Minibinder variants against the DUF7668 domain-containing protein from Xanthomonadales

Target sequence: MSDSSEEVAPSDEQQAVPLKWRPALAVAANAFAAGDFTLQGLAGVEPTSASTASQVREYLADYGATLVSLPEETWGSSVCIWSGHHWDVLVDLWTHEEGRSDLVMHAHVAQSDIVSVHAVYVP

Starting binder: QSPLFQLYLAAYKEAYRRNKAPDADEIDDEHAEKILIAHMNAHPEYYDSEEKLKERLRKRRRRQ

This is the structural model for those sequences.
Amino acid sequence: MSDSSEEVAPSDEQQAVPLKWRPALAVAANAFAAGDFTLQGLAGVEPTSASTASQVREYLADYGATLVSLPEETWGSSVCIWSGHHWDVLVDLWTHEEGRSDLVMHAHVAQSDIVSVHAVYVP
Amino acid sequence: QSPLFQLYLAAYKEAYRRNKAPDADEIDDEHAEKILIAHMNAHPEYYDSEEKLKERLRKRRRRQ
């Protein structure tokens, strides 16, 4: 019997990013590509704190490449892992200059499925 | 774990600490290790030598 579940269960092992989170994660990453670091008014996405918004904006400026909207390919290399209280999700970001860049969007996903961006950086 | 893994772990923890927002949560060693392993499994080509570590350390540093 094949058991296919859309529910995300806590696990100590890494997983592919669940399909149900991809729209909110993409909306957040695509907002950054459009120059919106506040993430206000995005369904399923917590607004960033002022500190997080500044970190993301400044890190991307110092990195020196131009983010593009996430292609579907990013989900093949992006991962999540349970941390005991939330999921840690590393979404690979893409740039005009590089294609798949060294940058990740590091997000937390709560058990309520709400996405919050924690940081953008090279891991 | 291998000596090379321990170098990657130390470097990841420093990259996270340097680049997180001041109000973001700290990360403990257990969580840092889990995250690093997940990233290594997704991107094994980044983690196969000391030369790759040196390259990633260079990329983590901001341009001056």

All structures and outcomes here came from computational prediction rather than measurement, and real binding may differ.

Trial 1. The binder mutation D25A was predicted to match the starting design, which remained the reference. This loop residue only grazed target H118 as either aspartate or alanine, so its charge appeared to contribute little.

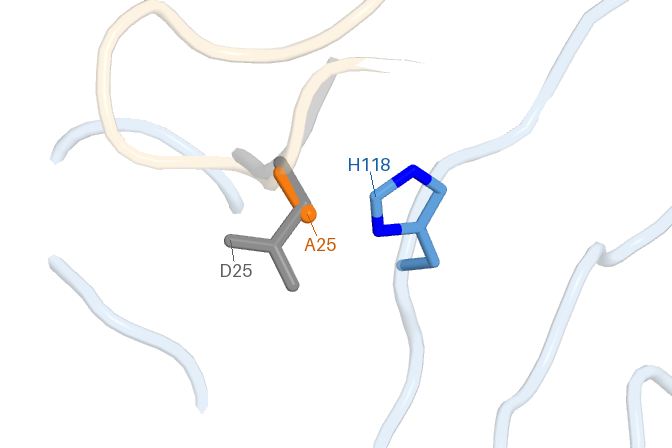
D25A near target H118, with the old side chain in gray, the new one in orange and the target in blue. These views use one predicted model apiece and draw its polar contacts as dashes; some don't hold up in repeat predictions, and the text doesn't count them.

Trial 2. I35K+H39S in helix 2 was expected to lower affinity sharply. Binder I35 had rested against target D88 and L90, and binder H39 against target L90 and P123. The variant could not be placed reliably, leaving its contacts unknown. Burying a charge or shrinking a side chain beside L90 could each have been costly.

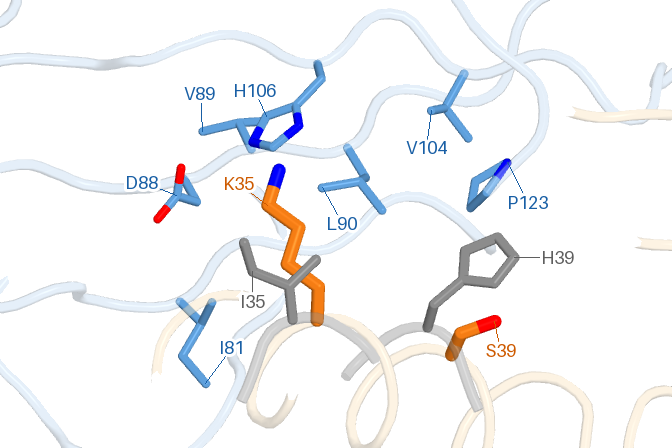
I35K+H39S overlaid on the reference pose, with target D88, L90, V104 and P123.

Trial 3. With A38I, the modelled grip on the target neither tightened nor loosened. In helix 2, alanine had touched target Q14. Isoleucine added a backbone hydrogen bond there and reached target V79, C80, I81 and L90, while binder H43 lost its bond to the backbone of target S77. The wider contact brought no net benefit, and alanine stayed.

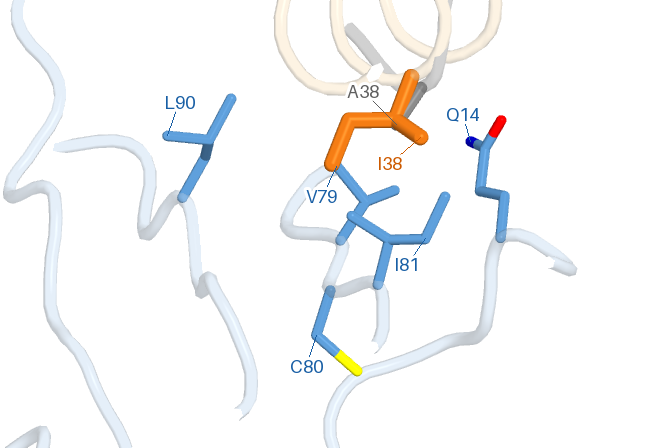
A38I with target Q14, V79, C80, I81 and L90.

Trial 4. Next came L9F+R60Y, which helped predicted binding and became the reference. In helix 4, arginine had touched target V122 and hydrogen-bonded to the P123 backbone. Tyrosine gave up that bond but lay against target Y59, Y63 and V122, plausible partners for a ring. Position 9 in helix 1 made no stable target contact either way, making R60Y the likelier contributor, though this trial did not separate them.

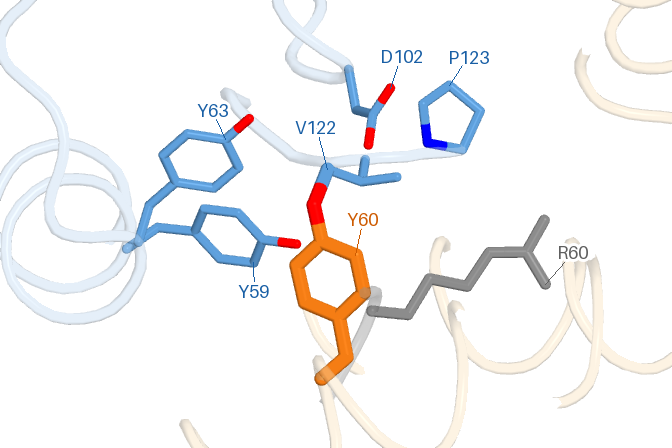
R60Y with target Y59, Y63, D102, V122 and P123.

Trial 5. The H31E form was computed to perform on a par with the reference and was not kept. Both side chains touched target S83 from helix 2, but glutamate traded histidine's hydrogen bond to target D88 for one to H86. It also placed a negative charge beside D88, which may have offset any gain.

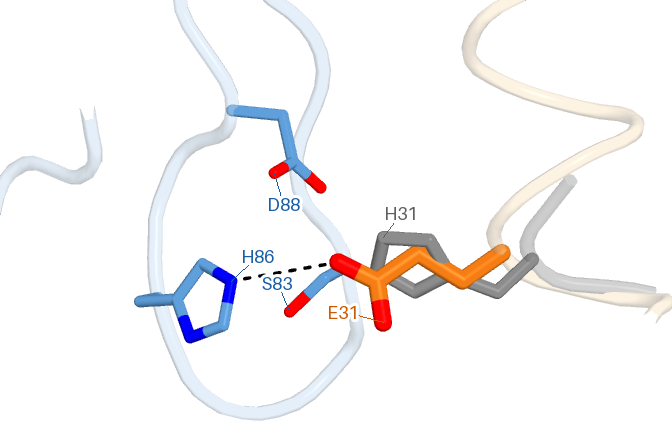
H31E with target S83, H86 and D88.

Trial 6. As for Y12I, it was predicted to bind far more loosely. The helix 1 tyrosine had nestled against target Y121 and P123 and hydrogen-bonded to Y121. Isoleucine kept only the P123 contact, and binder N19 also lost touch with Y121. A shorter side chain without a ring or hydroxyl apparently could not span this patch.

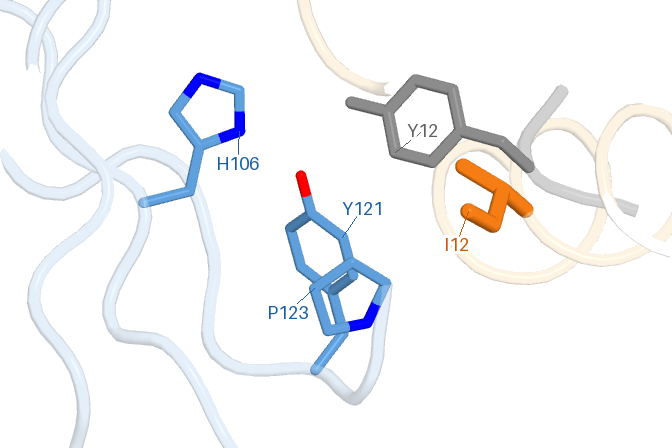
Y12I with target H106, Y121 and P123.

Trial 7. The K20M mutation underperformed the reference in the prediction. The loop lysine had only brushed target H118, whereas methionine settled against H118 and A119. These added contacts did not explain the decline.

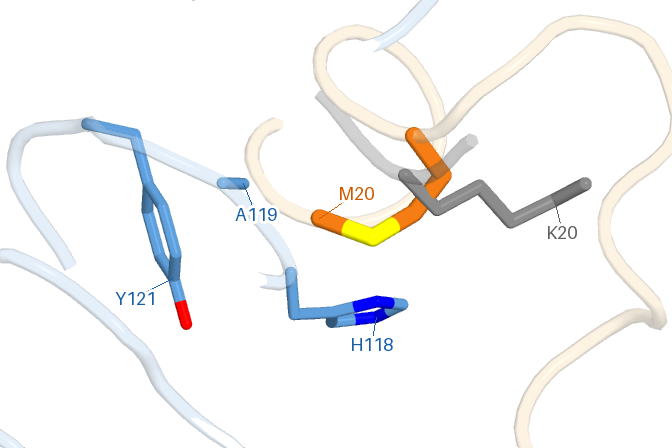
K20M with target H118, A119 and Y121.

Trial 8. A38Y+K59Q in the binder was expected to reduce affinity greatly. Alanine in helix 2 had touched target Q14, while tyrosine spread over E13, Q14, V79 and I81 and hydrogen-bonded to the target backbone at D12 and Q14. In helix 4, glutamine lost lysine's salt bridge to target D102 and found no lasting partner. The missing charge pair, the bulky ring or both could have been responsible.

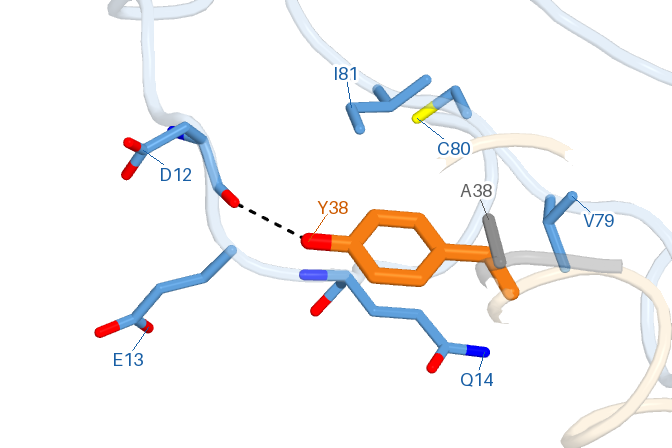
A38Y with target D12, E13, Q14, V79 and I81.

Trial 9. The predicted grip of the Y60N+R63K variant was about unchanged, so the reference stood. Asparagine replaced the ring's contacts with target Y59, Y63 and V122 with a hydrogen bond to Y59. In the binder's terminal loop, lysine lost arginine's bond to the backbone of target D62. A ring at position 60 therefore seemed dispensable, perhaps because the polar contact compensated.

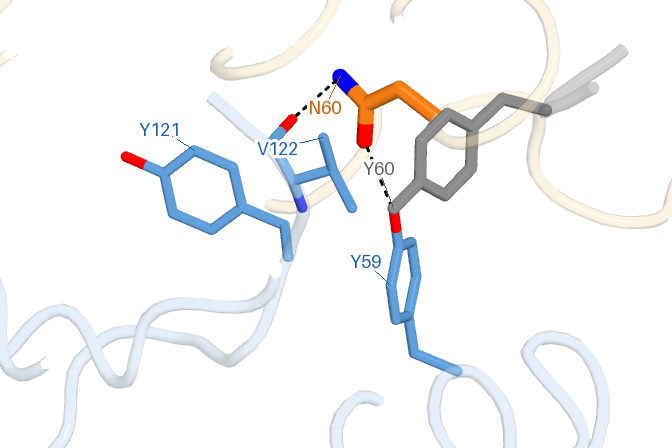
Y60N with target Y59, Y121 and V122, the old binder overlaid on the new pose.

Trial 10. Next came A42V+Y46H, which made little difference to predicted binding and was set aside. Valine in helix 2 leaned on target S77, which alanine had only skimmed. Position 46 in helix 3 stayed in marginal contact with target D102. Binder H43 lost interactions with target S77 and R100, possibly cancelling the added packing.

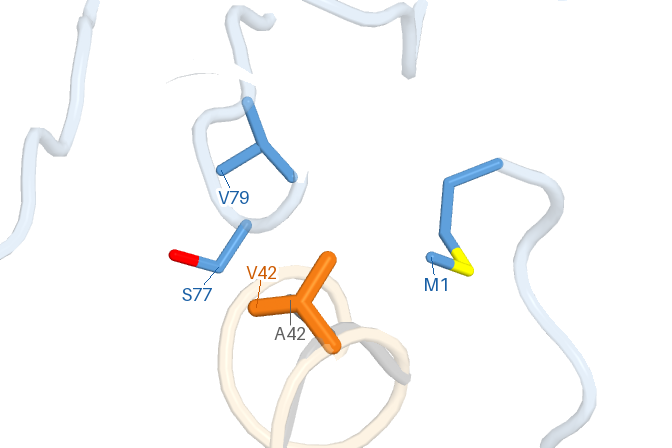
A42V with target M1, S77 and V79.

Trial 11. Against the target, the R63L form was modelled as level with the reference and was not retained. Leucine exchanged arginine's hydrogen bond to the backbone of target D62 for packing against target Y59, D62 and Y63. This loop position seemed to accept either chemistry.

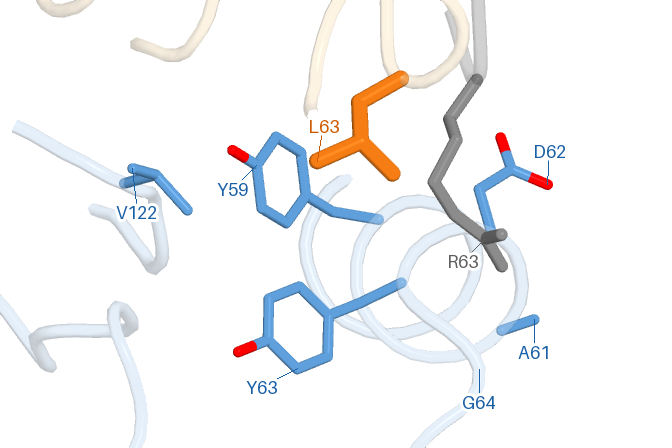
R63L with target Y59, D62 and Y63.

Trial 12. As for D25P, it was predicted to bind more tightly and became the reference. The loop aspartate had no consistent partner, whereas proline sat against target H108 and H118. Binder Y16 shifted from target H118 to Y121, and binder A21 met target S51 and T52. Since alanine had been neutral here, the benefit probably came from proline's ring or rigidity rather than from removing the charge.

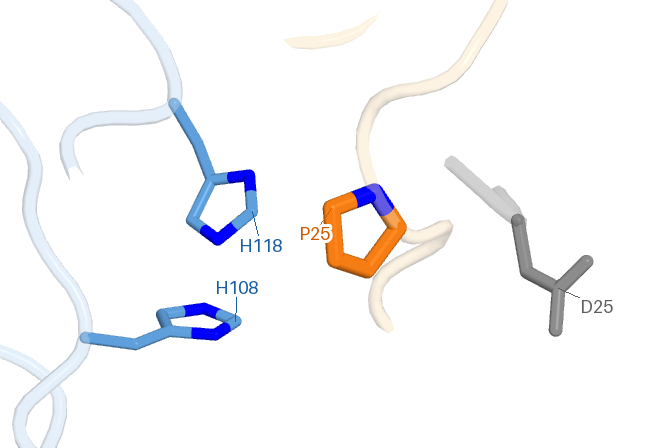
D25P with target H108 and H118, the old binder overlaid on the new pose.

Trial 13. The N19Q mutation was predicted to fall short of the reference. Both amides lay against target Y59 and Y121 from helix 1, so their own contacts offered no explanation. Binder Y16 moved from target H106 and Y121 back to H118, suggesting that the extra length disturbed its neighbours.

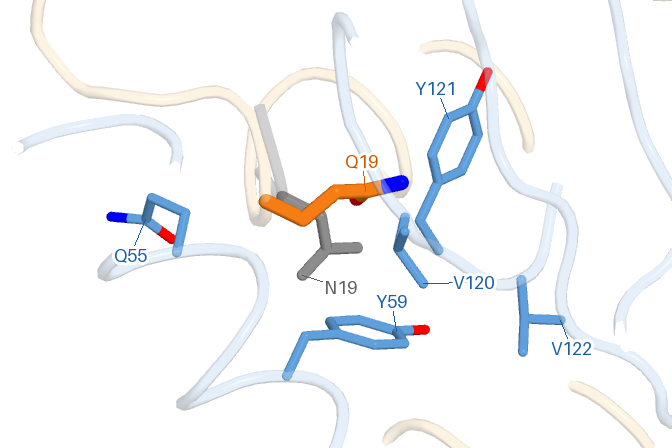
N19Q with target Q55, Y59 and Y121.

Trial 14. P25L+R62H in the binder was expected to lower affinity. Leucine lost proline's contact with target H108 and scarcely reached H118, while binder loop position 62 had no stable partner before or after. This fitted a specific role for proline, although R62H could not be excluded as a cause.

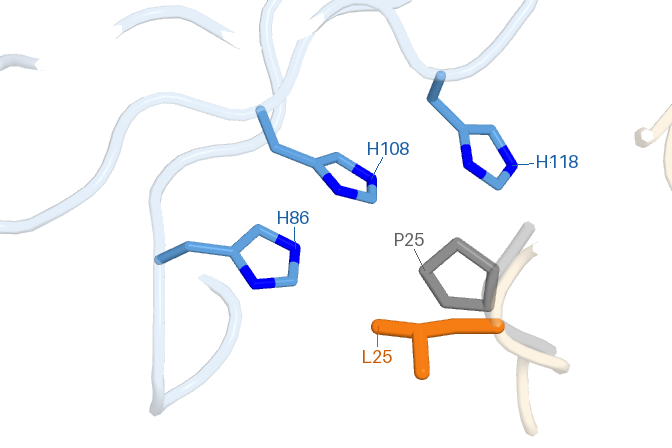
P25L with target H86, H108 and H118.

Trial 15. With Y46R, the modelled grip tightened, and the variant became the reference. Tyrosine in helix 3 had hydrogen-bonded to the backbone of target S101. Arginine bonded to the backbone of target D102 instead and lay along D102 and P123. Binder H39 gained a hydrogen bond to target D92, though binder E45 lost its salt bridge to target R100. Arginine's reach and charge may have suited this acidic edge better than tyrosine or histidine.

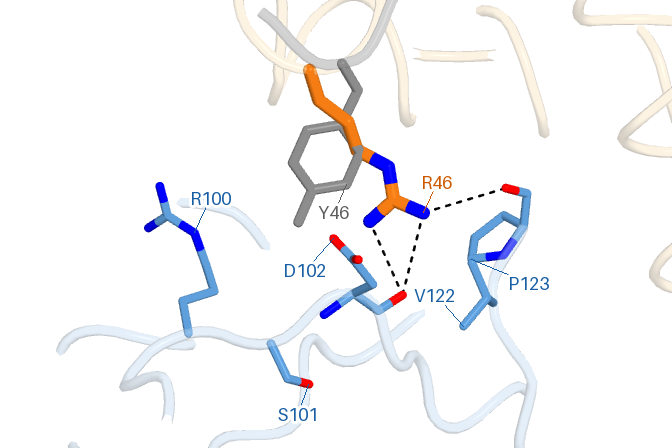
Y46R with target R100, S101, D102 and P123.

Trial 16. Next came Y12T+R63W, which hurt predicted binding. Threonine kept contact with target P123 but lost Y121, as isoleucine had. Tryptophan gave up arginine's hold on target D62 without finding another, and binder R46 lost target D102 and P123. Trial 6 made position 12 the likelier cause, but the contacts did not explain why this decline was smaller.

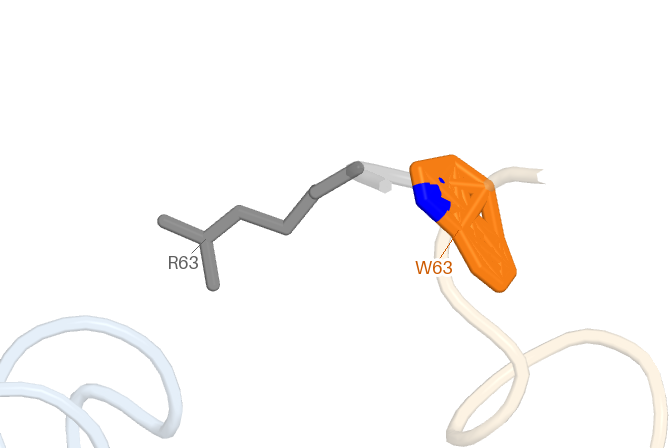
R63W with the old binder overlaid on the new pose and no target residue near enough to draw.

Trial 17. The Y60R form was computed to perform worse than the reference. Tyrosine had touched target Y63, D102 and V122 and hydrogen-bonded to D102, while arginine kept only V122. Binder R46 also left target D102 and P123 and approached the like-charged target R100. This lone reversal supported a contribution from R60Y in trial 4 and, with trial 9, suggested that an uncharged residue suited the site.

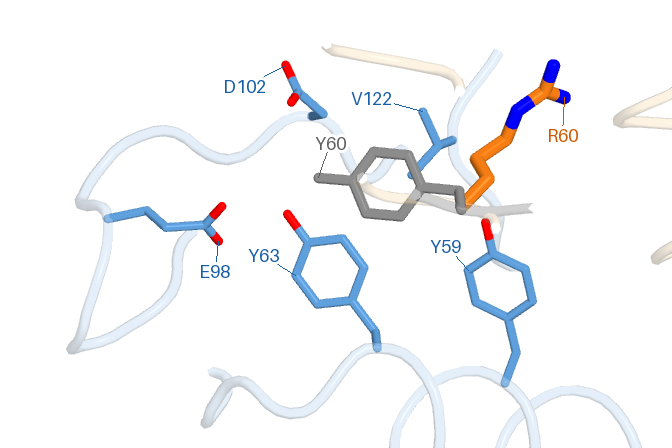
Y60R with target Y59, Y63, D102 and V122.

The best design overall was that of trial 15, carrying L9F+D25P+Y46R+R60Y. It ranked far above the start, and its interface was predicted with confidence.

Final binder: QSPLFQLYFAAYKEAYRRNKAPDAPEIDDEHAEKILIAHMNAHPERYDSEEKLKERLRKYRRRQ

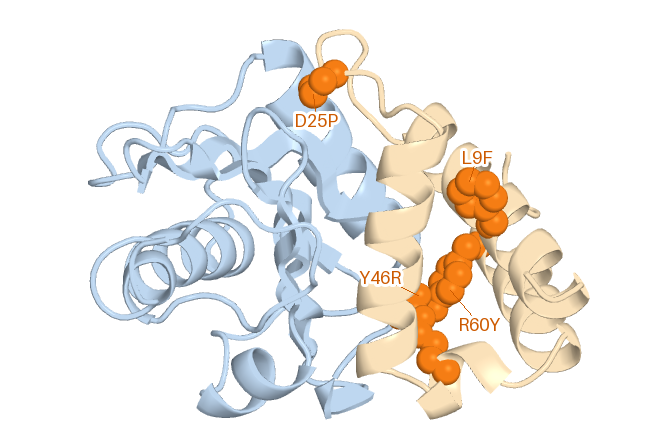
The final complex, with the target in pale blue, the binder in pale orange and side chains that differ from the start as orange spheres.

The predictions favored a binder with tyrosine at position 12 to span target Y121 and P123, and proline at 25 against target H108 and H118. They also favored arginine at 46 along target D102 and P123, and tyrosine at 60 against target Y63 and V122, although asparagine did about as well there when paired with R63K. Binder I35 and H39 covered target L90, with H39 also bonding to target D92, and appeared worth keeping, though they were only changed together. The value of binder F9 was never isolated.

Binder positions 31, 38, 42 and 63 tolerated some changes without gain, and extra contacts alone were a poor guide to predicted affinity. The predictions disfavored short branched residues at 12, glutamine at 19, methionine at 20 and arginine at 60. They also disfavored P25L+R62H and, much more strongly, I35K+H39S and A38Y+K59Q.